# Antibody Fv edits against a DUF960 domain-containing protein

The target is a DUF960 domain-containing protein from Eubacteriales.

Target sequence: MKKIERYMTRGIQADVPMEIQLFLWELQTGIRKSNKEIDYLQVYDLIIEEGQQKIRHTSEEPEYEKEYVIQVEEPMTAKIYIIEDDYGDKLVETMLLAEEY

Starting Fv, numbered sequentially along each chain: VH: QVQLVQSGAEVKKPGESLKISCKGSGYSSTLRQIGWVRQKPGKGLEWVGIIMVKLGLTRYSPSFQGLVTFSADKSSSTAYLQWSSLQASDTAIYYCARVMRPGENEVMSVWGQGTTVTVSS VL: QSVLTQPPSASGTPGQRVTISCSGGSSNIGIFGVNWYQQLPATAPKLLIYNNDERASGVSDRFSGSKSGTSASLAISGLQSVDEADYFCAAADSISGAVLFGGGTKLTVL

Structure prediction before any mutation:
Amino acid sequence: MKKIERYMTRGIQADVPMEIQLFLWELQTGIRKSNKEIDYLQVYDLIIEEGQQKIRHTSEEPEYEKEYVIQVEEPMTAKIYIIEDDYGDKLVETMLLAEEY
Amino acid sequence: QVQLVQSGAEVKKPGESLKISCKGSGYSSTLRQIGWVRQKPGKGLEWVGIIMVKLGLTRYSPSFQGLVTFSADKSSSTAYLQWSSLQASDTAIYYCARVMRPGENEVMSVWGQGTTVTVSS
Amino acid sequence: QSVLTQPPSASGTPGQRVTISCSGGSSNIGIFGVNWYQQLPATAPKLLIYNNDERASGVSDRFSGSKSGTSASLAISGLQSVDEADYFCAAADSISGAVLFGGGTKLTVL
């Protein structure tokens, strides 16, 4: 099993509350545990719905979609990517705001 | 793992259009993110920009904004760099490279062999 | 527009240790990782070092990198004639949104 290293951009660190960051990483861990291979691009659409945080997690190959509603102190609107890069001896997952791409 | 093979050398005249290609192969191969780099004769490396193949998202160096266009074809695992009107100053070798950690470290981990473009009267 | 500054040349004898510097600013090297590329004569560039000090797969441990503030350094120990090449540093830049390269350093092994 390859070592996985996780990074977040400055935009994630500055603008995304910690509890949301942690939840997205748990979703990423979960999809990776449930599948031998996942899409290198995982998309998280964050919207505020009735004062709660709605998160739509999607990927394309293989196709995946699931929605979550969670209670957080600072709900937000954003589009967030987690992108996998394969370095040969390790995998790297980077969380970034779509606007930072 | 992934290999990038670029199209052959091109000799063109000013004002002509051109589209060069960068084709990927390898296990589980999508191109993912492809960067383009220019090297004029006897000069250093210049970043042209990047394309995320899956979403078609592009970011161009300010020096190239409006001068070139990136595109890609997911089904053939091929990225393209194109000009609508070449100039003599576009004479250079153009490399494609697989980019890792876009928006962060921007690591160009695997490079194509380069396509030499010569623009002369 | 900002560029990274490298010495245009460097030299050493076989077995020697050589360093190549790369100077930038607070919008690039100061906040983003530095990558180093080797370009042998008439070939495409090859990744040597990424994120300041991490070696790419298959790269000899004779190559090492470091960063301090807005400057970075590539070190080559046990210099060999096959190390004769151009070396480029690179880093993202938050102001331009581009990747900046250094002007390159031509290393000669005497």

All structures and binding outcomes here are computed predictions, and none comes from an assay.

## Light Y50R and light S57A

Light Y50R with light S57A leaves predicted affinity about level, so the starting Fv remains the working design. The framework arginine keeps the tyrosine's contact with target Y87 and adds a salt bridge to target D89, a gain that repulsion from nearby target K90 may cancel. Light position 57 makes no lasting contact either way.

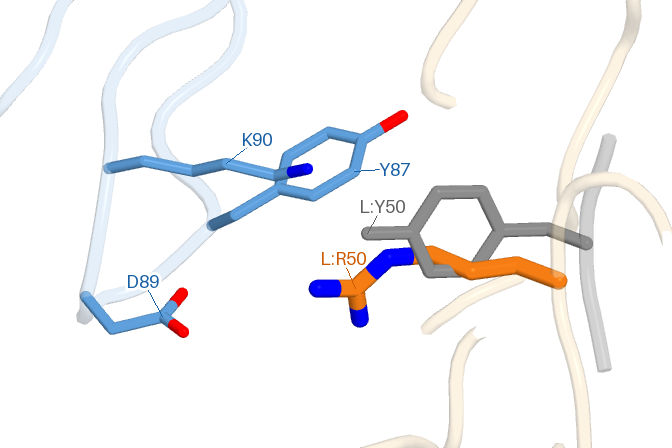
Light Y50R near target Y87, D89 and K90, with the old side chain gray, the new one orange and target residues blue. Here and below, any dashes link polar atoms that lie close in one sampled model; only those that persist from model to model count as bonds in the text.

## Heavy L57V and heavy E104D

With heavy L57V and E104D, predicted affinity increases, and both edits enter the working design. In CDR-H2, valine keeps target Y101 but gives up target Y81. In CDR-H3, aspartate retains target T9 and adds contact with target R10, including a hydrogen bond to its backbone. The shorter acid may fit this spot better, although neither edit is tested alone.

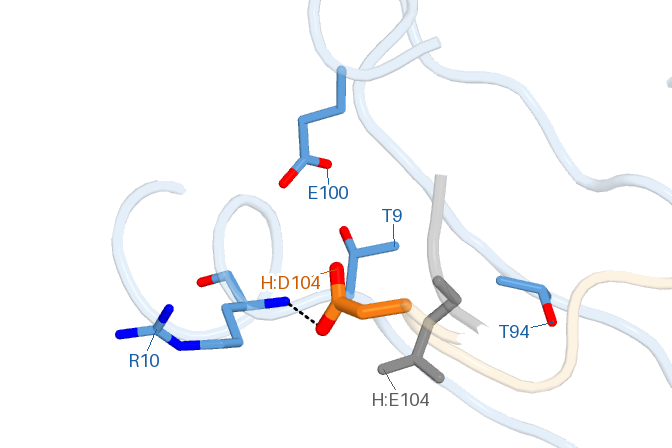
Heavy E104D beside target T9, R10, T94 and E100.

## Heavy R32K and heavy K54R

Heavy R32K and K54R together make little predicted difference and are not kept. In CDR-H1, lysine preserves contact with target Y40 and the hydrogen bond to the backbone of target E84, but loses the salt bridge to that residue. In CDR-H2, arginine still pairs with target D39 and E60, though no longer with E61. Keeping both positive charges plausibly cushions the exchange.

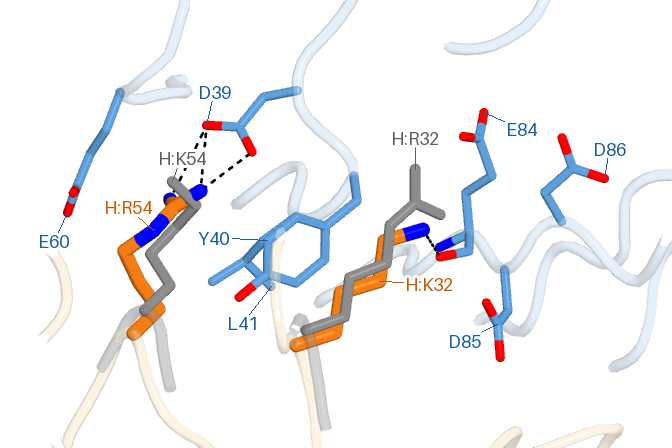
Heavy K54R and R32K among target D39, Y40, E60 and E84.

## Heavy R32K and heavy M100E

Combining heavy R32K with M100E is expected to hurt greatly, and the working design stands. The lysine behaves as before. The glutamate lies against target D85 and Y87, as methionine does, but brings a negative charge beside that aspartate. Repulsion is a likely cause, though the lysine may share the cost.

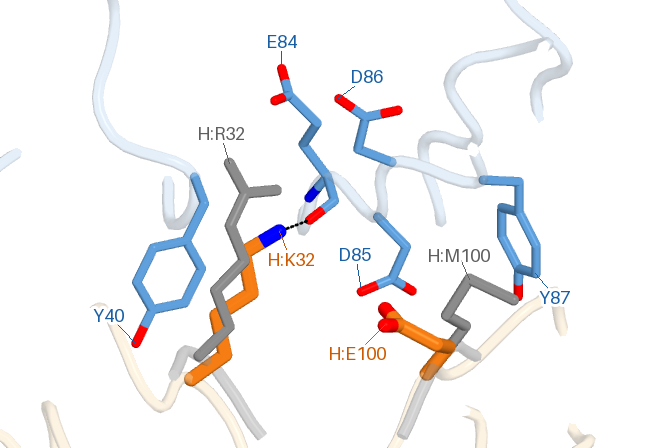
Heavy R32K and M100E near target Y40, E84, D85 and Y87.

## Heavy K54R and heavy L55D

Heavy K54R paired with L55D increases predicted affinity, and both are carried forward. Arginine again bridges to target D39 and E60 and rests on target Y40 and L41. Aspartate gives up leucine's packing against target L41 and Y81 and only grazes target Y101. Elsewhere, heavy R101 gains contact with target I83 and a hydrogen bond to the backbone of target E100. The local contacts do not explain the gain.

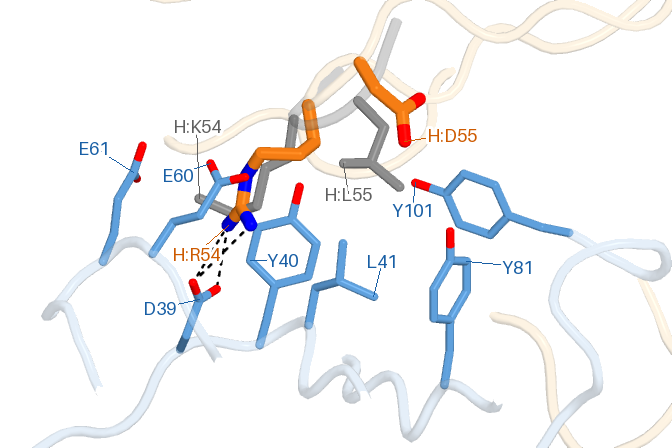
Heavy K54R and L55D with target D39, L41, E60, Y81 and Y101.

## Heavy R101F

Under heavy R101F, predicted affinity decreases, so the working design keeps arginine. Phenylalanine hydrogen-bonds through its backbone to target D85 and T94, but lacks arginine's contact with target I83 and its bond to the backbone of target E100. In this setting the ring apparently finds no packing to compensate.

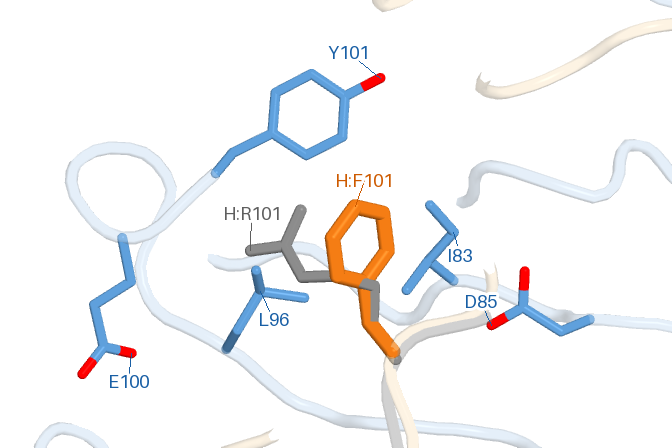
Heavy R101F near target I83, D85, E100 and Y101.

## Heavy R59G and heavy D104S

Heavy R59G with D104S sharply decreases predicted affinity and is set aside. In the working design, heavy R59 only brushes target Y101, while heavy D104 holds target R10 by a salt bridge and a bond to its backbone. The variant cannot be placed reliably on the target, so blaming the lost acid is an inference; glycine could also loosen CDR-H2.

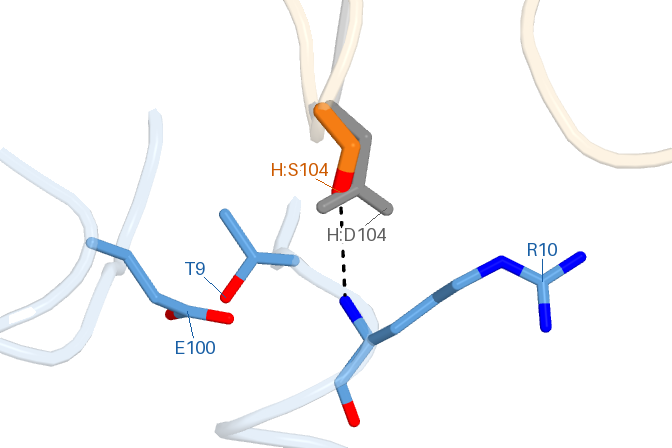
Heavy D104S with target T9, R10 and E100.

## Heavy D104K and light R55K

The variant with heavy D104K and light R55K is expected to hurt binding badly and is dropped. Lysine would put a positive charge where aspartate pairs with target R10, whereas light R55 has only a marginal contact with target K90 to lose. Repulsion is plausible, but there is no dependable modelled complex to show it.

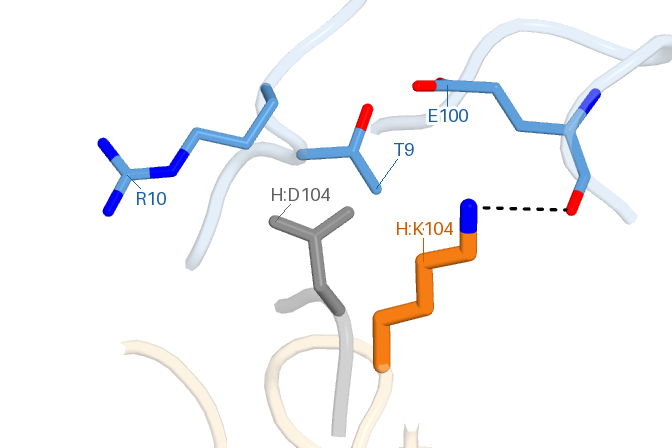
Heavy D104K with target T9, R10 and E100.

## Heavy R101E and heavy P102Q

Heavy R101E plus P102Q brings a large decrease in predicted affinity, leaving the working design unchanged. Before the edits, arginine touches target I83 and bonds to the backbone of target E100, and proline rests on target Y7. Glutamate may be unwelcome near target D85 and E100, but the variant's binding geometry is uncertain and this comparison cannot separate the edits.

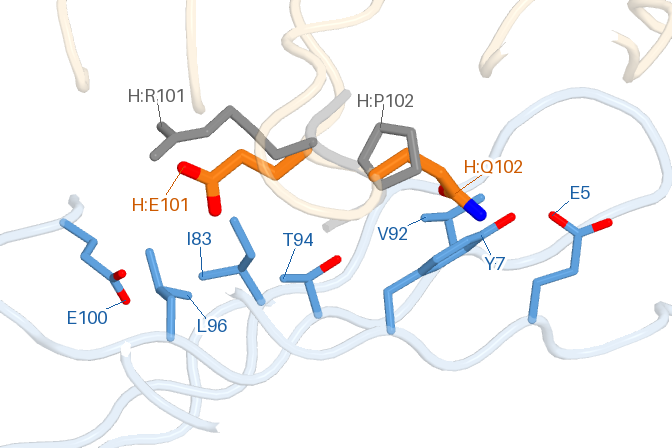
Heavy R101E and P102Q, laid onto the earlier design's pose, near target Y7, I83, T94 and E100.

## Heavy R32Y and light S57A

With heavy R32Y and light S57A, predicted affinity decreases steeply, and neither is kept. Tyrosine still lies against target Y40 but loses both links to target E84: the salt bridge and the bond to its backbone. Light position 57 only skims the target around D89 before and after, which suggests that the heavy edit costs more.

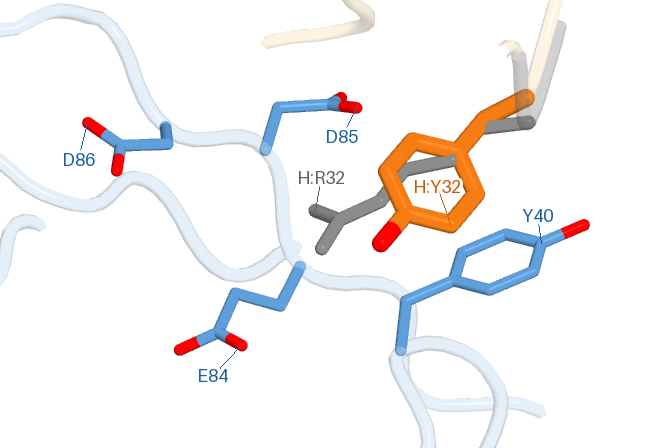
Heavy R32Y beside target Y40, E84, D85 and D86.

## Heavy R98L and heavy D104T

Heavy R98L and D104T are together expected to hurt severely, so the working design holds. Leucine removes a salt bridge to target D85 and finds no stable contact of its own. Threonine keeps target T9 but lets go of target R10. CDR-H3 thus loses charge pairing at both positions, and either loss could matter.

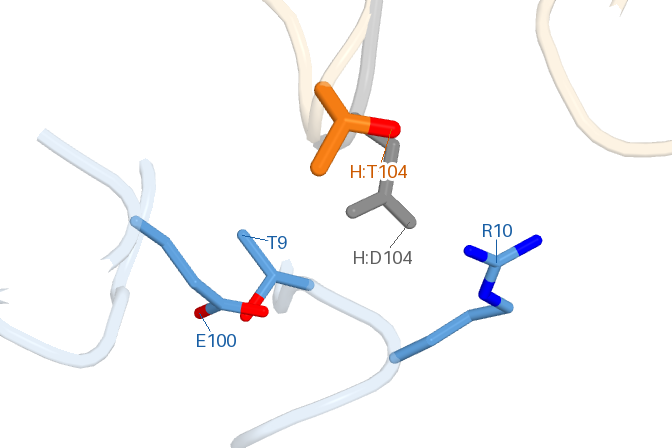
Heavy D104T near target T9, R10 and E100.

## Heavy R54F

Heavy R54F alone greatly decreases predicted affinity and is discarded. Arginine combines packing against target Y40 and L41 with salt bridges to target D39 and E60. No trustworthy placement emerges for the variant, but since lysine also serves here, this acidic patch probably calls for a positive charge.

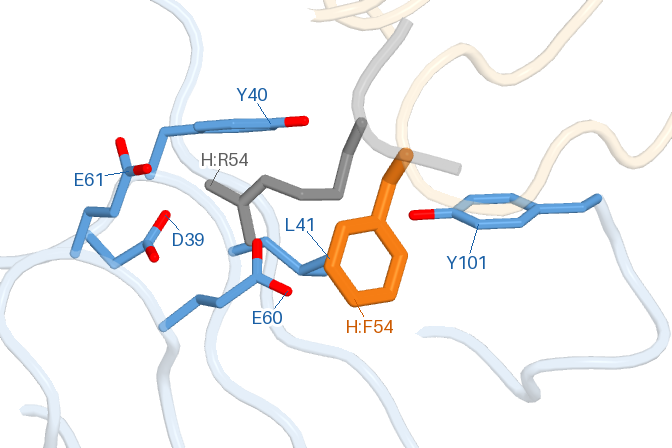
Heavy R54F with target D39, Y40, L41 and E60.

## Heavy R32L and heavy M100H

For heavy R32L with M100H, predicted affinity decreases markedly, and the pair is not adopted. Leucine, like tyrosine, keeps target Y40 and loses both links to target E84. Histidine preserves methionine's contacts with target D85 and Y87. That points toward heavy position 32 without clearing the histidine.

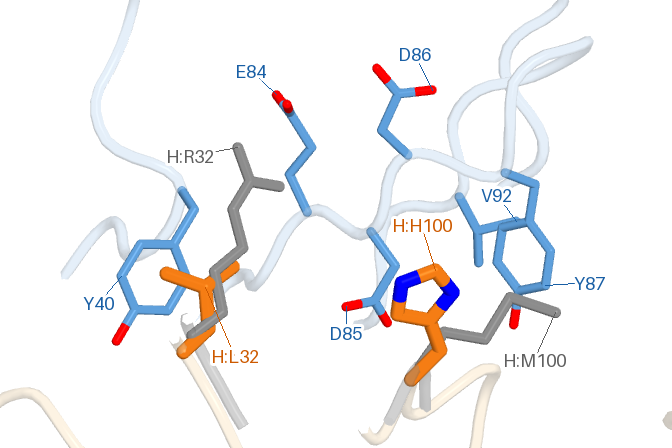
Heavy R32L and M100H among target Y40, E84, D85 and Y87.

## Heavy P102Q

On its own, heavy P102Q is expected to help, and it joins the working design. Glutamine keeps proline's contact with target Y7, adds a hydrogen bond to it and reaches target V92. Removing proline may also let the loop settle differently, as heavy R101 leaves target I83 and T94. Farther off, heavy D55 gains a hydrogen bond to target Y81, while heavy R32 loses its salt bridge. The earlier loss with heavy R101E and P102Q therefore seems to stem from the glutamate or the combination.

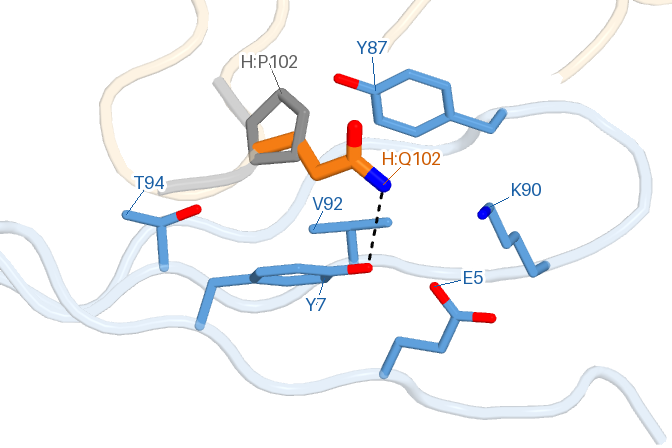
Heavy P102Q beside target Y7, V92 and T94.

## Heavy D104Y

Heavy D104Y causes a large decrease in predicted affinity, so aspartate stays. Tyrosine retains the contacts with target T9 and R10, even the bond to the latter's backbone, but light I31 and F32 both lose their hold on target R10. The missing charge, the added bulk or both may be responsible.

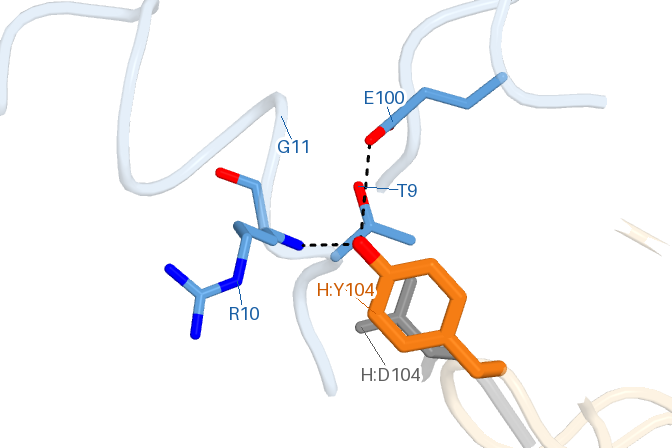
Heavy D104Y near target T9, R10, G11 and E100.

## Heavy R101F next to heavy Q102

When heavy R101F is made beside heavy Q102, predicted affinity increases and the edit is kept. Arginine here packs against target L96; phenylalanine instead settles against target I83, T94 and Y101, with its backbone still bonded to target D85 and Y87. The two backgrounds tested with this edit differ only by heavy P102Q, so that neighbor reverses the outcome, perhaps by letting the ring reach this surface.

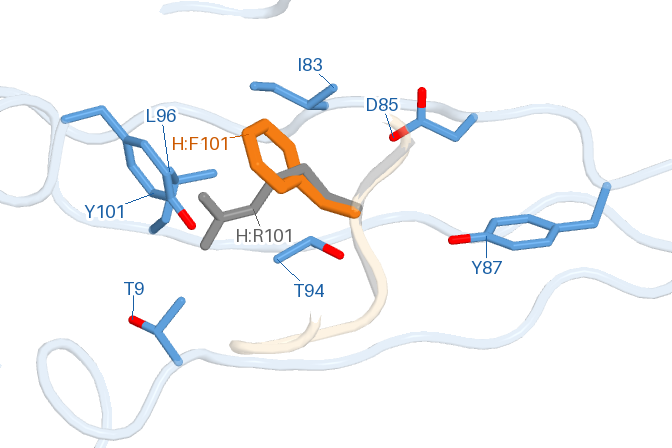
Heavy R101F among target I83, D85, Y87, T94 and Y101.

## Heavy K54R, L55D, L57V, R101F, P102Q and E104D together

The best design carries these six edits and an unchanged light chain, and its predicted affinity is far above that of the starting Fv.

Final sequence: VH: QVQLVQSGAEVKKPGESLKISCKGSGYSSTLRQIGWVRQKPGKGLEWVGIIMVRDGVTRYSPSFQGLVTFSADKSSSTAYLQWSSLQASDTAIYYCARVMFQGDNEVMSVWGQGTTVTVSS VL: QSVLTQPPSASGTPGQRVTISCSGGSSNIGIFGVNWYQQLPATAPKLLIYNNDERASGVSDRFSGSKSGTSASLAISGLQSVDEADYFCAAADSISGAVLFGGGTKLTVL

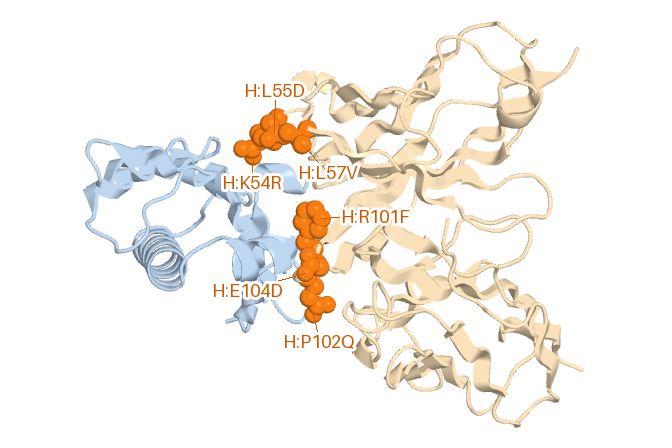
The whole final complex, with the target pale blue, the binder pale orange and side chains that differ from the start as orange spheres.

The predictions favor an interface carried mainly by the heavy chain. Heavy position 54 suits a long, positive side chain facing target D39 and E60. Heavy position 32 suits arginine, or possibly lysine, whose hydrogen bond to the backbone of target E84 appears to matter more than the salt bridge. Heavy D55 and V57 meet target Y81 and Y101 respectively, though their separate value is untested.

In CDR-H3, the predictions favor a short acid at 104 beside target R10, glutamine at 102 against target Y7 and, once that glutamine is present, phenylalanine at 101. Heavy R98 and M100 are best left in place, on evidence from paired edits only. The predictions argue against aromatic replacements at heavy 54 or 104, against phenylalanine at heavy 101 while proline follows it and, less directly, against uncharged residues at heavy 32 or acids at heavy 100 and 101, near target D85.